Side-chain replacements in a nanobody against a halobacterial DUF3892 domain-containing protein

Target sequence: MTGWGDYAITAVQYNYDNTRIKQVKRKEVKPEILTNTRKIDRSTVVTSIESGNDYTTAFKNESSGKWQLGDEVHVLEVGGEMFIRTDQNDTEEDNLDNLPTF

Starting nanobody: QVQLQESGGGLVQPGSSLRLSCAASGFSFNFYFMHWVRQAPGKGPEWVSIISPSTGKINYATSVKGRFSISRDNPSKTLYLQMNSLRPEDSAVYYCARLRKGEPLGAIYNFDFAYRGQGTQVTVSS

Predicted complex (target, then binder):
Amino acid sequence: MTGWGDYAITAVQYNYDNTRIKQVKRKEVKPEILTNTRKIDRSTVVTSIESGNDYTTAFKNESSGKWQLGDEVHVLEVGGEMFIRTDQNDTEEDNLDNLPTF
Amino acid sequence: QVQLQESGGGLVQPGSSLRLSCAASGFSFNFYFMHWVRQAPGKGPEWVSIISPSTGKINYATSVKGRFSISRDNPSKTLYLQMNSLRPEDSAVYYCARLRKGEPLGAIYNFDFAYRGQGTQVTVSS
Repeated sequence: MTGWGDYAITAVQYNYDNTRIKQVKRKEVKPEILTNTRKIDRSTVVTSIESGNDYTTAFKNESSGKWQLGDEVHVLEVGGEMFIRTDQNDTEEDNLDNLPTF
Repeated sequence: QVQLQESGGGLVQPGSSLRLSCAASGFSFNFYFMHWVRQAPGKGPEWVSIISPSTGKINYATSVKGRFSISRDNPSKTLYLQMNSLRPEDSAVYYCARLRKGEPLGAIYNFDFAYRGQGTQVTVSS
């Protein structure tokens, strides 16, 4: 474990109005590389975090081609619903920072 | 601004125990992985341990596994390292550390890319 968690999210697909995640691109974190890219659904992200997996976001540096650390991904309960966030705010929206969309 | 302050080091004999503390401020402590790293004179930094902010998952360097125990208290924003069965090769300055946003993968092994305190000296010697 490198301080990047078990998985890093590198891209996100939001629903029509950009309030909810539909899918993410997830990579496995290894000491020197991110590997095994998969597209997974929102519910899988939530279930994975609740099962004890640590998630971060990661951004590719265009110049070096190397991955750079974003923020830790949290599941927050707001108004009885679960939301996926990288900040401390309790707004009623999913938000994974400025990750590329697909 | 991120501030980290280590304490609890000292001069002890082999086989002794010490408990290090790290007081954190200036960030939401409970949202970040926290690390212990150490640096002996004339050597590069050596990663020691990590603890997850949310899951509490823990890992150790092979050299300390079974002897050291990391823990955290999120309400008091304090990180701990219980060090048992200390050996002369554990002598080092110990730092608590947090990664910076934008760091490349593997950056915890390089002091230039991590927030850390001033360190606390541990010396194990007869």

Both chains are numbered sequentially, without an antibody numbering scheme. The site includes the target's N-terminus, its Pro31 to Leu34 segment, the loop around Asp54, and the stretch from Gln68 to His74. The nanobody's CDR1 and CDR2 sit near target Met1, Asp54 and His74, while CDR3 runs along Leu69 and reaches Trp4 and Asp97.

Every structure and binding effect described here is predicted by computation, not measured. Replacements are always in the nanobody, and each round is compared with the parent sequence, meaning the best design so far.

1. The opening replacement is leucine 99 to asparagine, in CDR3, where the leucine rests against target Gly3 and Leu69. Computed binding goes up, and Asn99 is carried forward. It keeps both contacts, while nanobody Lys57 gains a salt bridge to target Asp54 and nanobody Glu103 adds contacts with target Trp4 and Leu69. A polar amide may suit the nearby target backbone better.

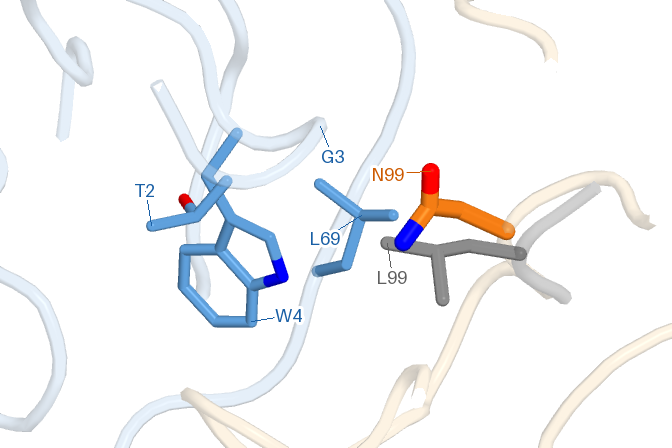
Leucine 99 to asparagine, with the old side chain gray, the new one orange, and target Thr2, Gly3, Trp4 and Leu69 blue. Here and below, any dashes link polar atoms that lie close in one sampled model; the description keeps to bonds found in a majority of the models.

2. Lysine 101 to alanine changes a CDR3 residue that lies against target Gly70 and forms salt bridges with Asp71 and Asp97. Computed binding goes down sharply. No reliable bound arrangement emerges, plausibly because alanine has neither the reach nor the charge to engage those aspartates.

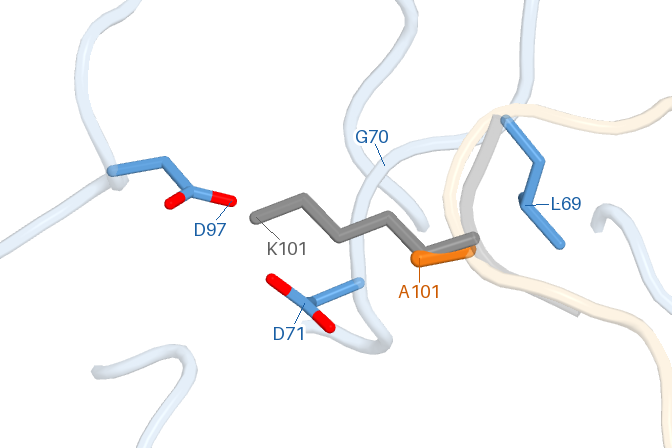
Lysine 101 to alanine, overlaid on the parent pose near target Asp71 and Asp97.

3. In CDR2, proline 53 to asparagine replaces a residue with no consistent target contact in the parent sequence. Computed binding is essentially unchanged, so proline stays. The asparagine only grazes target Asp54, Glu72 and His74. Elsewhere in the nanobody, Phe33 gains contacts and Lys57 loses some, which may cancel out.

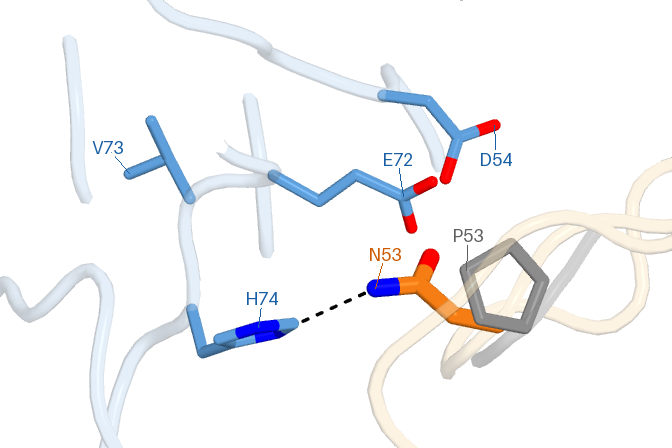
Proline 53 to asparagine beside target Asp54, Glu72 and His74.

4. This round takes phenylalanine 31 to serine in CDR1, where the ring leans on target His74 and Gln88. Computed binding goes far down, and the nanobody can no longer be placed with confidence. Serine is probably too small to cover the surface that the ring does.

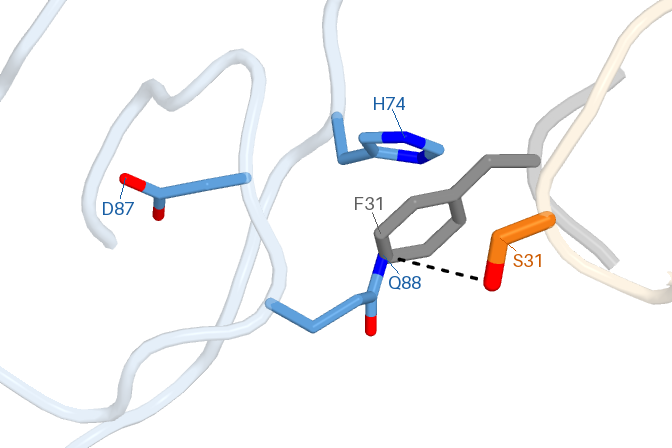
Phenylalanine 31 to serine with target His74, Asp87 and Gln88.

5. Leucine 105 to asparagine alters a CDR3 residue nestled among target Trp4 and Pro31 to Leu34, its backbone hydrogen-bonded to that of Trp67. The replacement sends computed binding steeply down. There is no dependable complex to inspect, but an amide is likely a poor match for these largely nonpolar neighbours, despite its similar size.

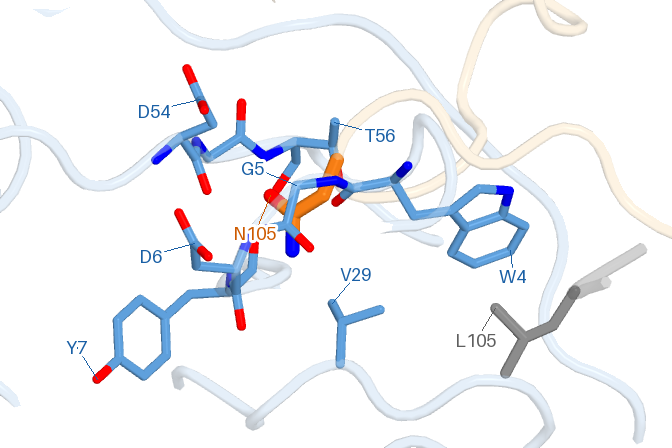
Leucine 105 to asparagine, overlaid on the parent pose with target residues including Trp4, Tyr7 and Val29.

6. Lysine 101 to asparagine puts a neutral polar group where the lysine pairs with target Asp71 and Asp97. Computed binding goes down heavily, leaving the pose uncertain. Taken with the alanine result, this suggests that polarity alone cannot stand in for a long, positively charged side chain.

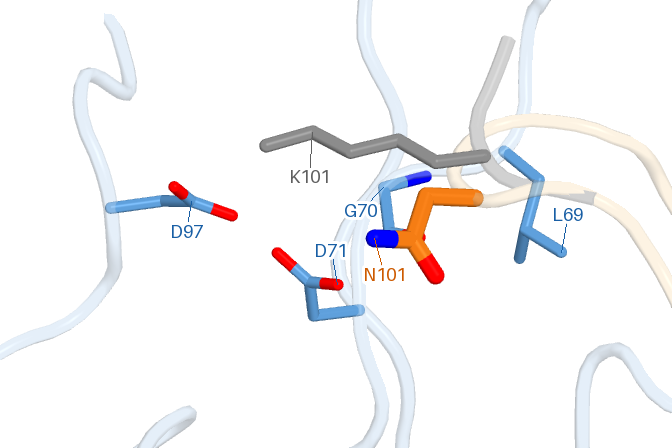
Lysine 101 to asparagine, overlaid on the parent pose by target Gly70, Asp71 and Asp97.

7. Next comes glycine 102 to glutamate, at a CDR3 position whose backbone hydrogen-bonds to target Gln68 and Leu69. Computed binding goes down by a wide margin, with no trustworthy placement. A side chain may crowd this close approach or disfavor a backbone shape that glycine allows, and the negative charge could also hurt.

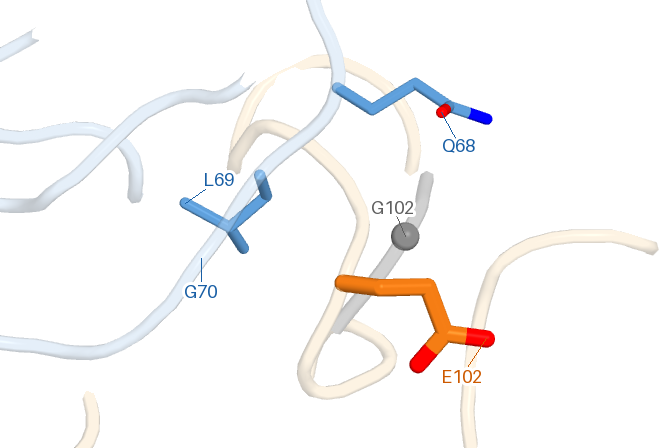
Glycine 102 to glutamate, overlaid on the parent pose along target Gln68, Leu69 and Gly70.

8. Tyrosine 32 to histidine exchanges a CDR1 ring that sits against target Glu72. Here computed binding goes up, and His32 joins Asn99 in the parent sequence. Histidine touches the same glutamate, so the contacts do not explain the gain, though a smaller polar ring might sit more comfortably beside the acid.

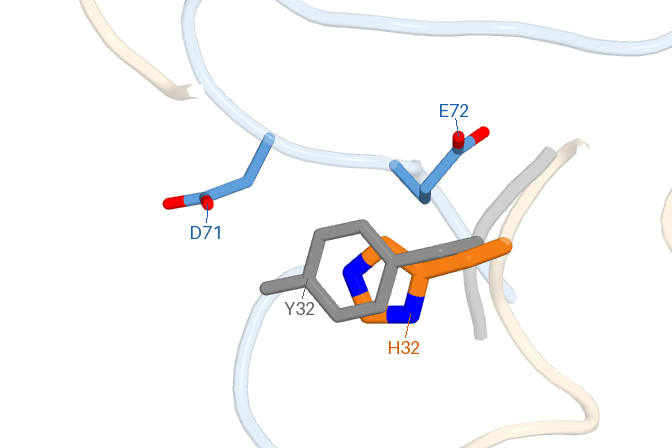
Tyrosine 32 to histidine next to target Asp71 and Glu72.

9. Phenylalanine 33 to histidine changes the neighbouring ring, which covers target Gly3, Gly5, Asp54 and Glu72. Computed binding goes a long way down, and no convincing complex is predicted. Glycines leave backbone exposed for a flat hydrophobic ring to lie on, and the more polar histidine probably does that job poorly.

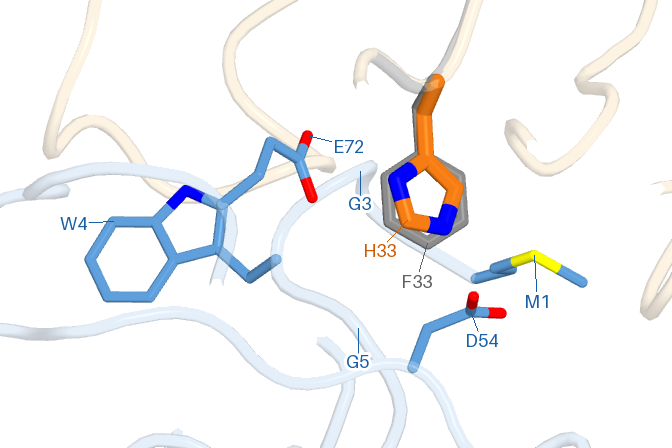
Phenylalanine 33 to histidine, overlaid on the parent pose at target Gly3, Gly5, Asp54 and Glu72.

10. Asparagine 59 to aspartate adds a charge at a CDR2 position that only brushes target Met1. Computed binding goes down strongly. The light contact persists, but nanobody Asn99, Leu105 and Tyr109 lose contacts with target Gly3, Pro31 and Met1 respectively, even as Leu105 picks up target Leu34 and Trp67. Nothing local explains so large a drop, although repulsion from an acidic target is possible.

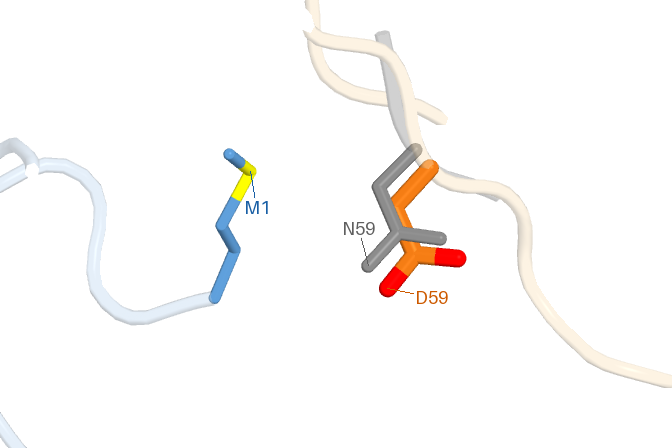
Asparagine 59 to aspartate near target Met1.

11. Asparagine 99 to leucine restores the starting residue where the amide now touches target Gly3 and Leu69 and hydrogen-bonds to the Thr2 backbone. Computed binding goes down greatly. Leucine keeps the packing but cannot make that side-chain bond, and nanobody Tyr109 loses its bond to target Met1. As in round 1, the position seems to prefer the polar group.

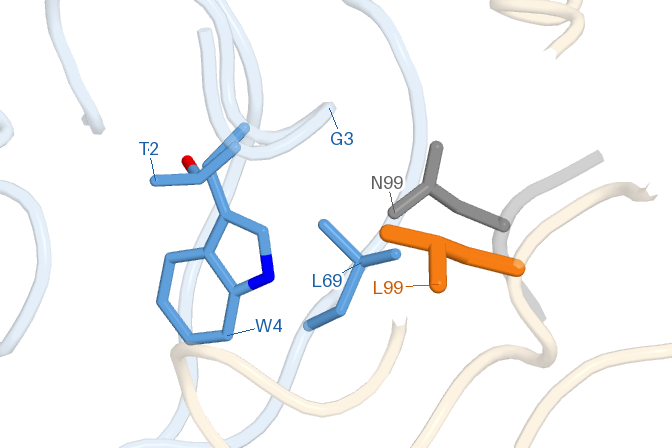
Asparagine 99 to leucine among target Thr2, Gly3, Trp4 and Leu69.

12. Phenylalanine 33 to proline replaces the ring lying across target Gly3, Gly5, Asp54 and Glu72. Computed binding goes down drastically, without a settled pose. Proline removes the aromatic face and constrains the backbone, and either could be responsible.

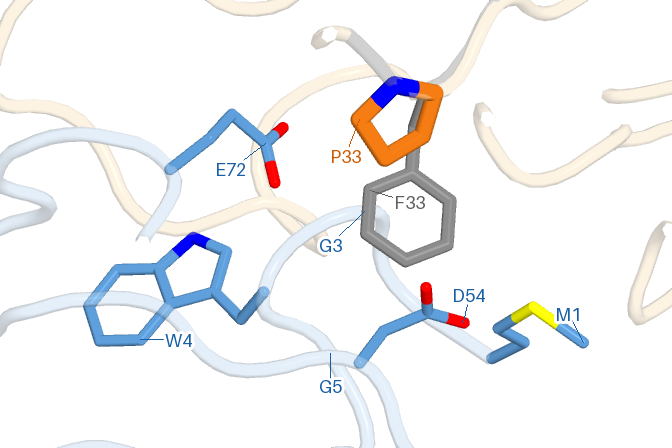
Phenylalanine 33 to proline, overlaid on the parent pose near target Gly3, Gly5 and Glu72.

13. With leucine 105 to proline, the outgoing side chain contacts target Thr2, Trp4 and Pro31 to Ile33. Computed binding goes far down, and the nanobody's position becomes unclear. Although nonpolar, proline probably lacks leucine's reach and may distort the loop.

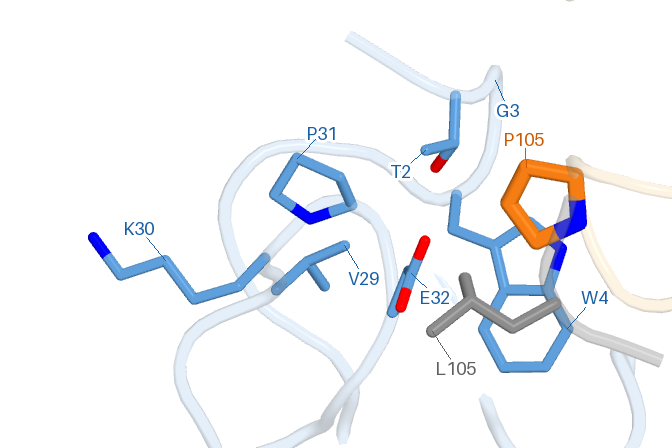
Leucine 105 to proline, overlaid on the parent pose by target Trp4, Pro31 and Glu32.

14. Leucine 105 to tyrosine offers an aromatic ring to the same target patch of Thr2, Trp4 and Pro31 to Ile33. This takes computed binding sharply down. Tyrosine retains only Pro31, and nanobody Tyr109 loses its hydrogen bond to target Met1. The variants at 105 together suggest that shape matters as well as hydrophobicity.

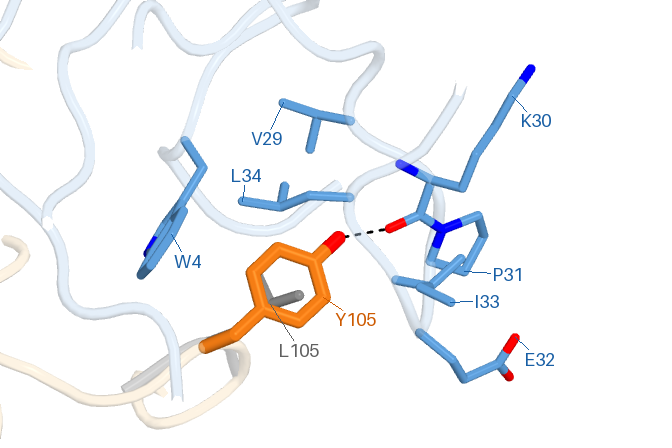
Leucine 105 to tyrosine with target Trp4 and Val29 through Leu34.

15. This round combines serine 54 to asparagine in CDR2 with tyrosine 109 to phenylalanine in CDR3. The serine scarcely meets target Asp54, and the tyrosine hydrogen-bonds to the backbone of target Met1. Computed binding goes up, and both replacements enter the parent sequence. The new asparagine just skims target His74, and the phenylalanine has no lasting contact. However, nanobody Leu105 trades target Pro31 for Leu34 and a backbone bond to Trp67, while nanobody Ala107 bonds to the Pro31 backbone. CDR3 may be better seated, but neither replacement can be credited alone.

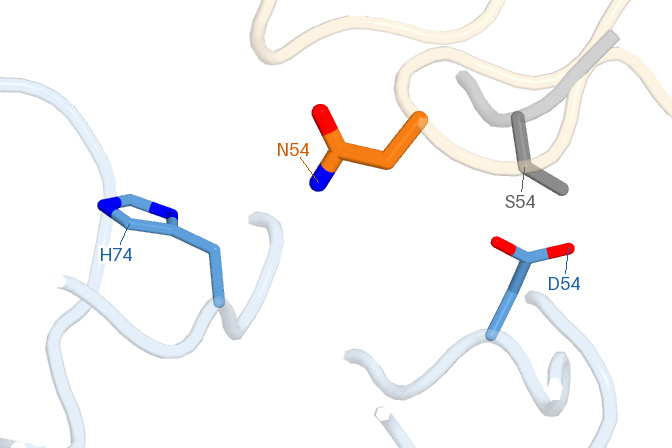
Serine 54 to asparagine beside target Asp54 and His74.

16. Lysine 101 to threonine comes together with glutamate 103 to phenylalanine, both in CDR3. The lysine bridges target Asp71 and Asp97, while the glutamate touches and hydrogen-bonds to target Trp4 and Leu69. Computed binding goes down severely, with no credible pose. Losing the lysine could be enough, given rounds 2 and 6, so the phenylalanine's own effect is unknown.

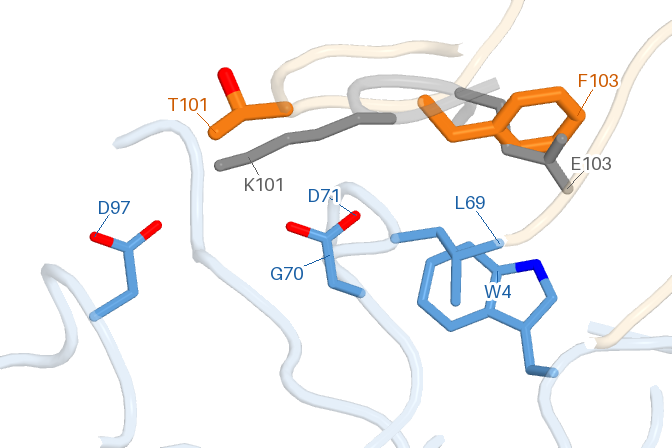
Lysine 101 to threonine and glutamate 103 to phenylalanine with target Trp4, Leu69, Asp71 and Asp97.

17. Glutamate 103 to alanine shortens the side chain that hydrogen-bonds to target Trp4 and rests against both Trp4 and Leu69. Computed binding goes down. Alanine keeps only the backbone bond to Leu69, nanobody Ala107 loses target Pro31 and Glu32, and nanobody Lys57 loses its bond to target Gly52. New hydrogen bonds from nanobody Asn99 to target Gly3 and Glu72 apparently do not compensate.

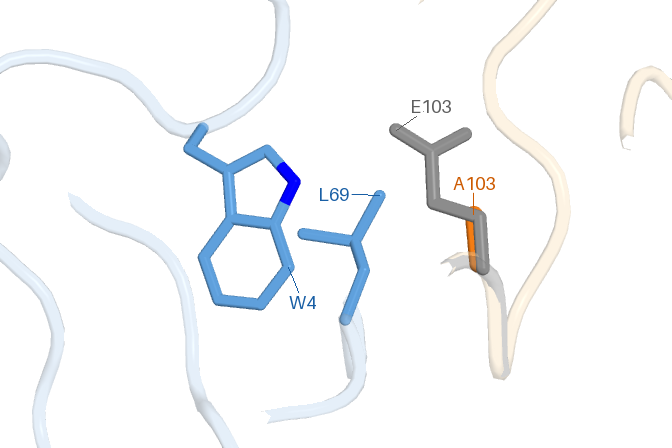
Glutamate 103 to alanine against target Trp4 and Leu69.

18. Phenylalanine 33 to histidine is paired with lysine 101 to serine. The ring contacts target Met1, Gly3, Gly5, Asp54 and Glu72, and the lysine engages target Asp71 and Asp97. Computed binding goes steeply down, and no bound arrangement is well supported. Both may contribute, since His33 is damaging alone and serine removes the charge.

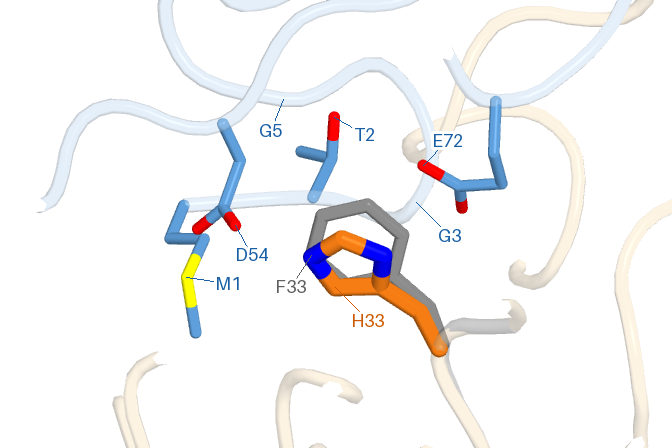
Phenylalanine 33 to histidine, overlaid on the parent pose among target Met1, Gly3, Gly5, Asp54 and Glu72.

The best design overall comes from round 15, and its computed binding is far above that of the start. It carries tyrosine 32 to histidine, serine 54 to asparagine, leucine 99 to asparagine and tyrosine 109 to phenylalanine.

Final nanobody: QVQLQESGGGLVQPGSSLRLSCAASGFSFNFHFMHWVRQAPGKGPEWVSIISPNTGKINYATSVKGRFSISRDNPSKTLYLQMNSLRPEDSAVYYCARNRKGEPLGAIFNFDFAYRGQGTQVTVSS

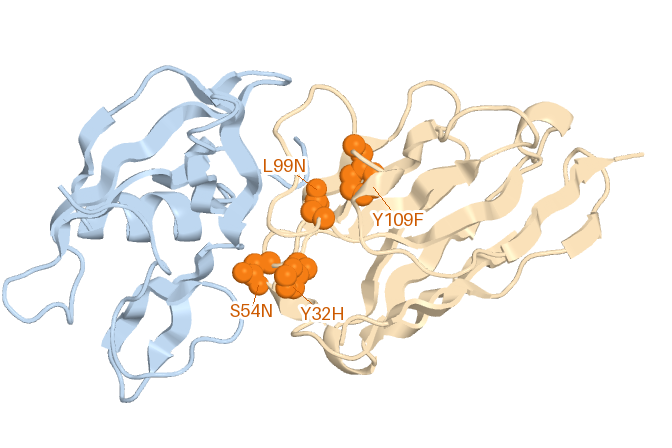
The final complex, with the target pale blue, the nanobody pale orange and the side chains that differ from the start as orange spheres.

Against this target, the predictions favor a CDR3 that pairs its backbone with the target's Trp67 to Leu69 stretch. In that loop, they favor a long, positive Lys101 for target Asp71 and Asp97, a glycine at 102, and a branched, nonpolar Leu105 for the patch around target Trp4 and Ile33. Nanobody Glu103 adds a smaller contribution, apparently through target Trp4, and position 99 does better with a small amide than with leucine.

In CDR1, the predictions favor phenylalanine at 31, against target His74, and at 33, over target Gly3 and Gly5, with histidine between them. Nanobody Asn54 and Phe109 are supported only as a pair, and position 53 accepts proline or asparagine. The changes to avoid are neutral residues at 101, added negative charge at 59 or 102, loss of either CDR1 phenylalanine, and a polar, rigid or bulky aromatic replacement at 105.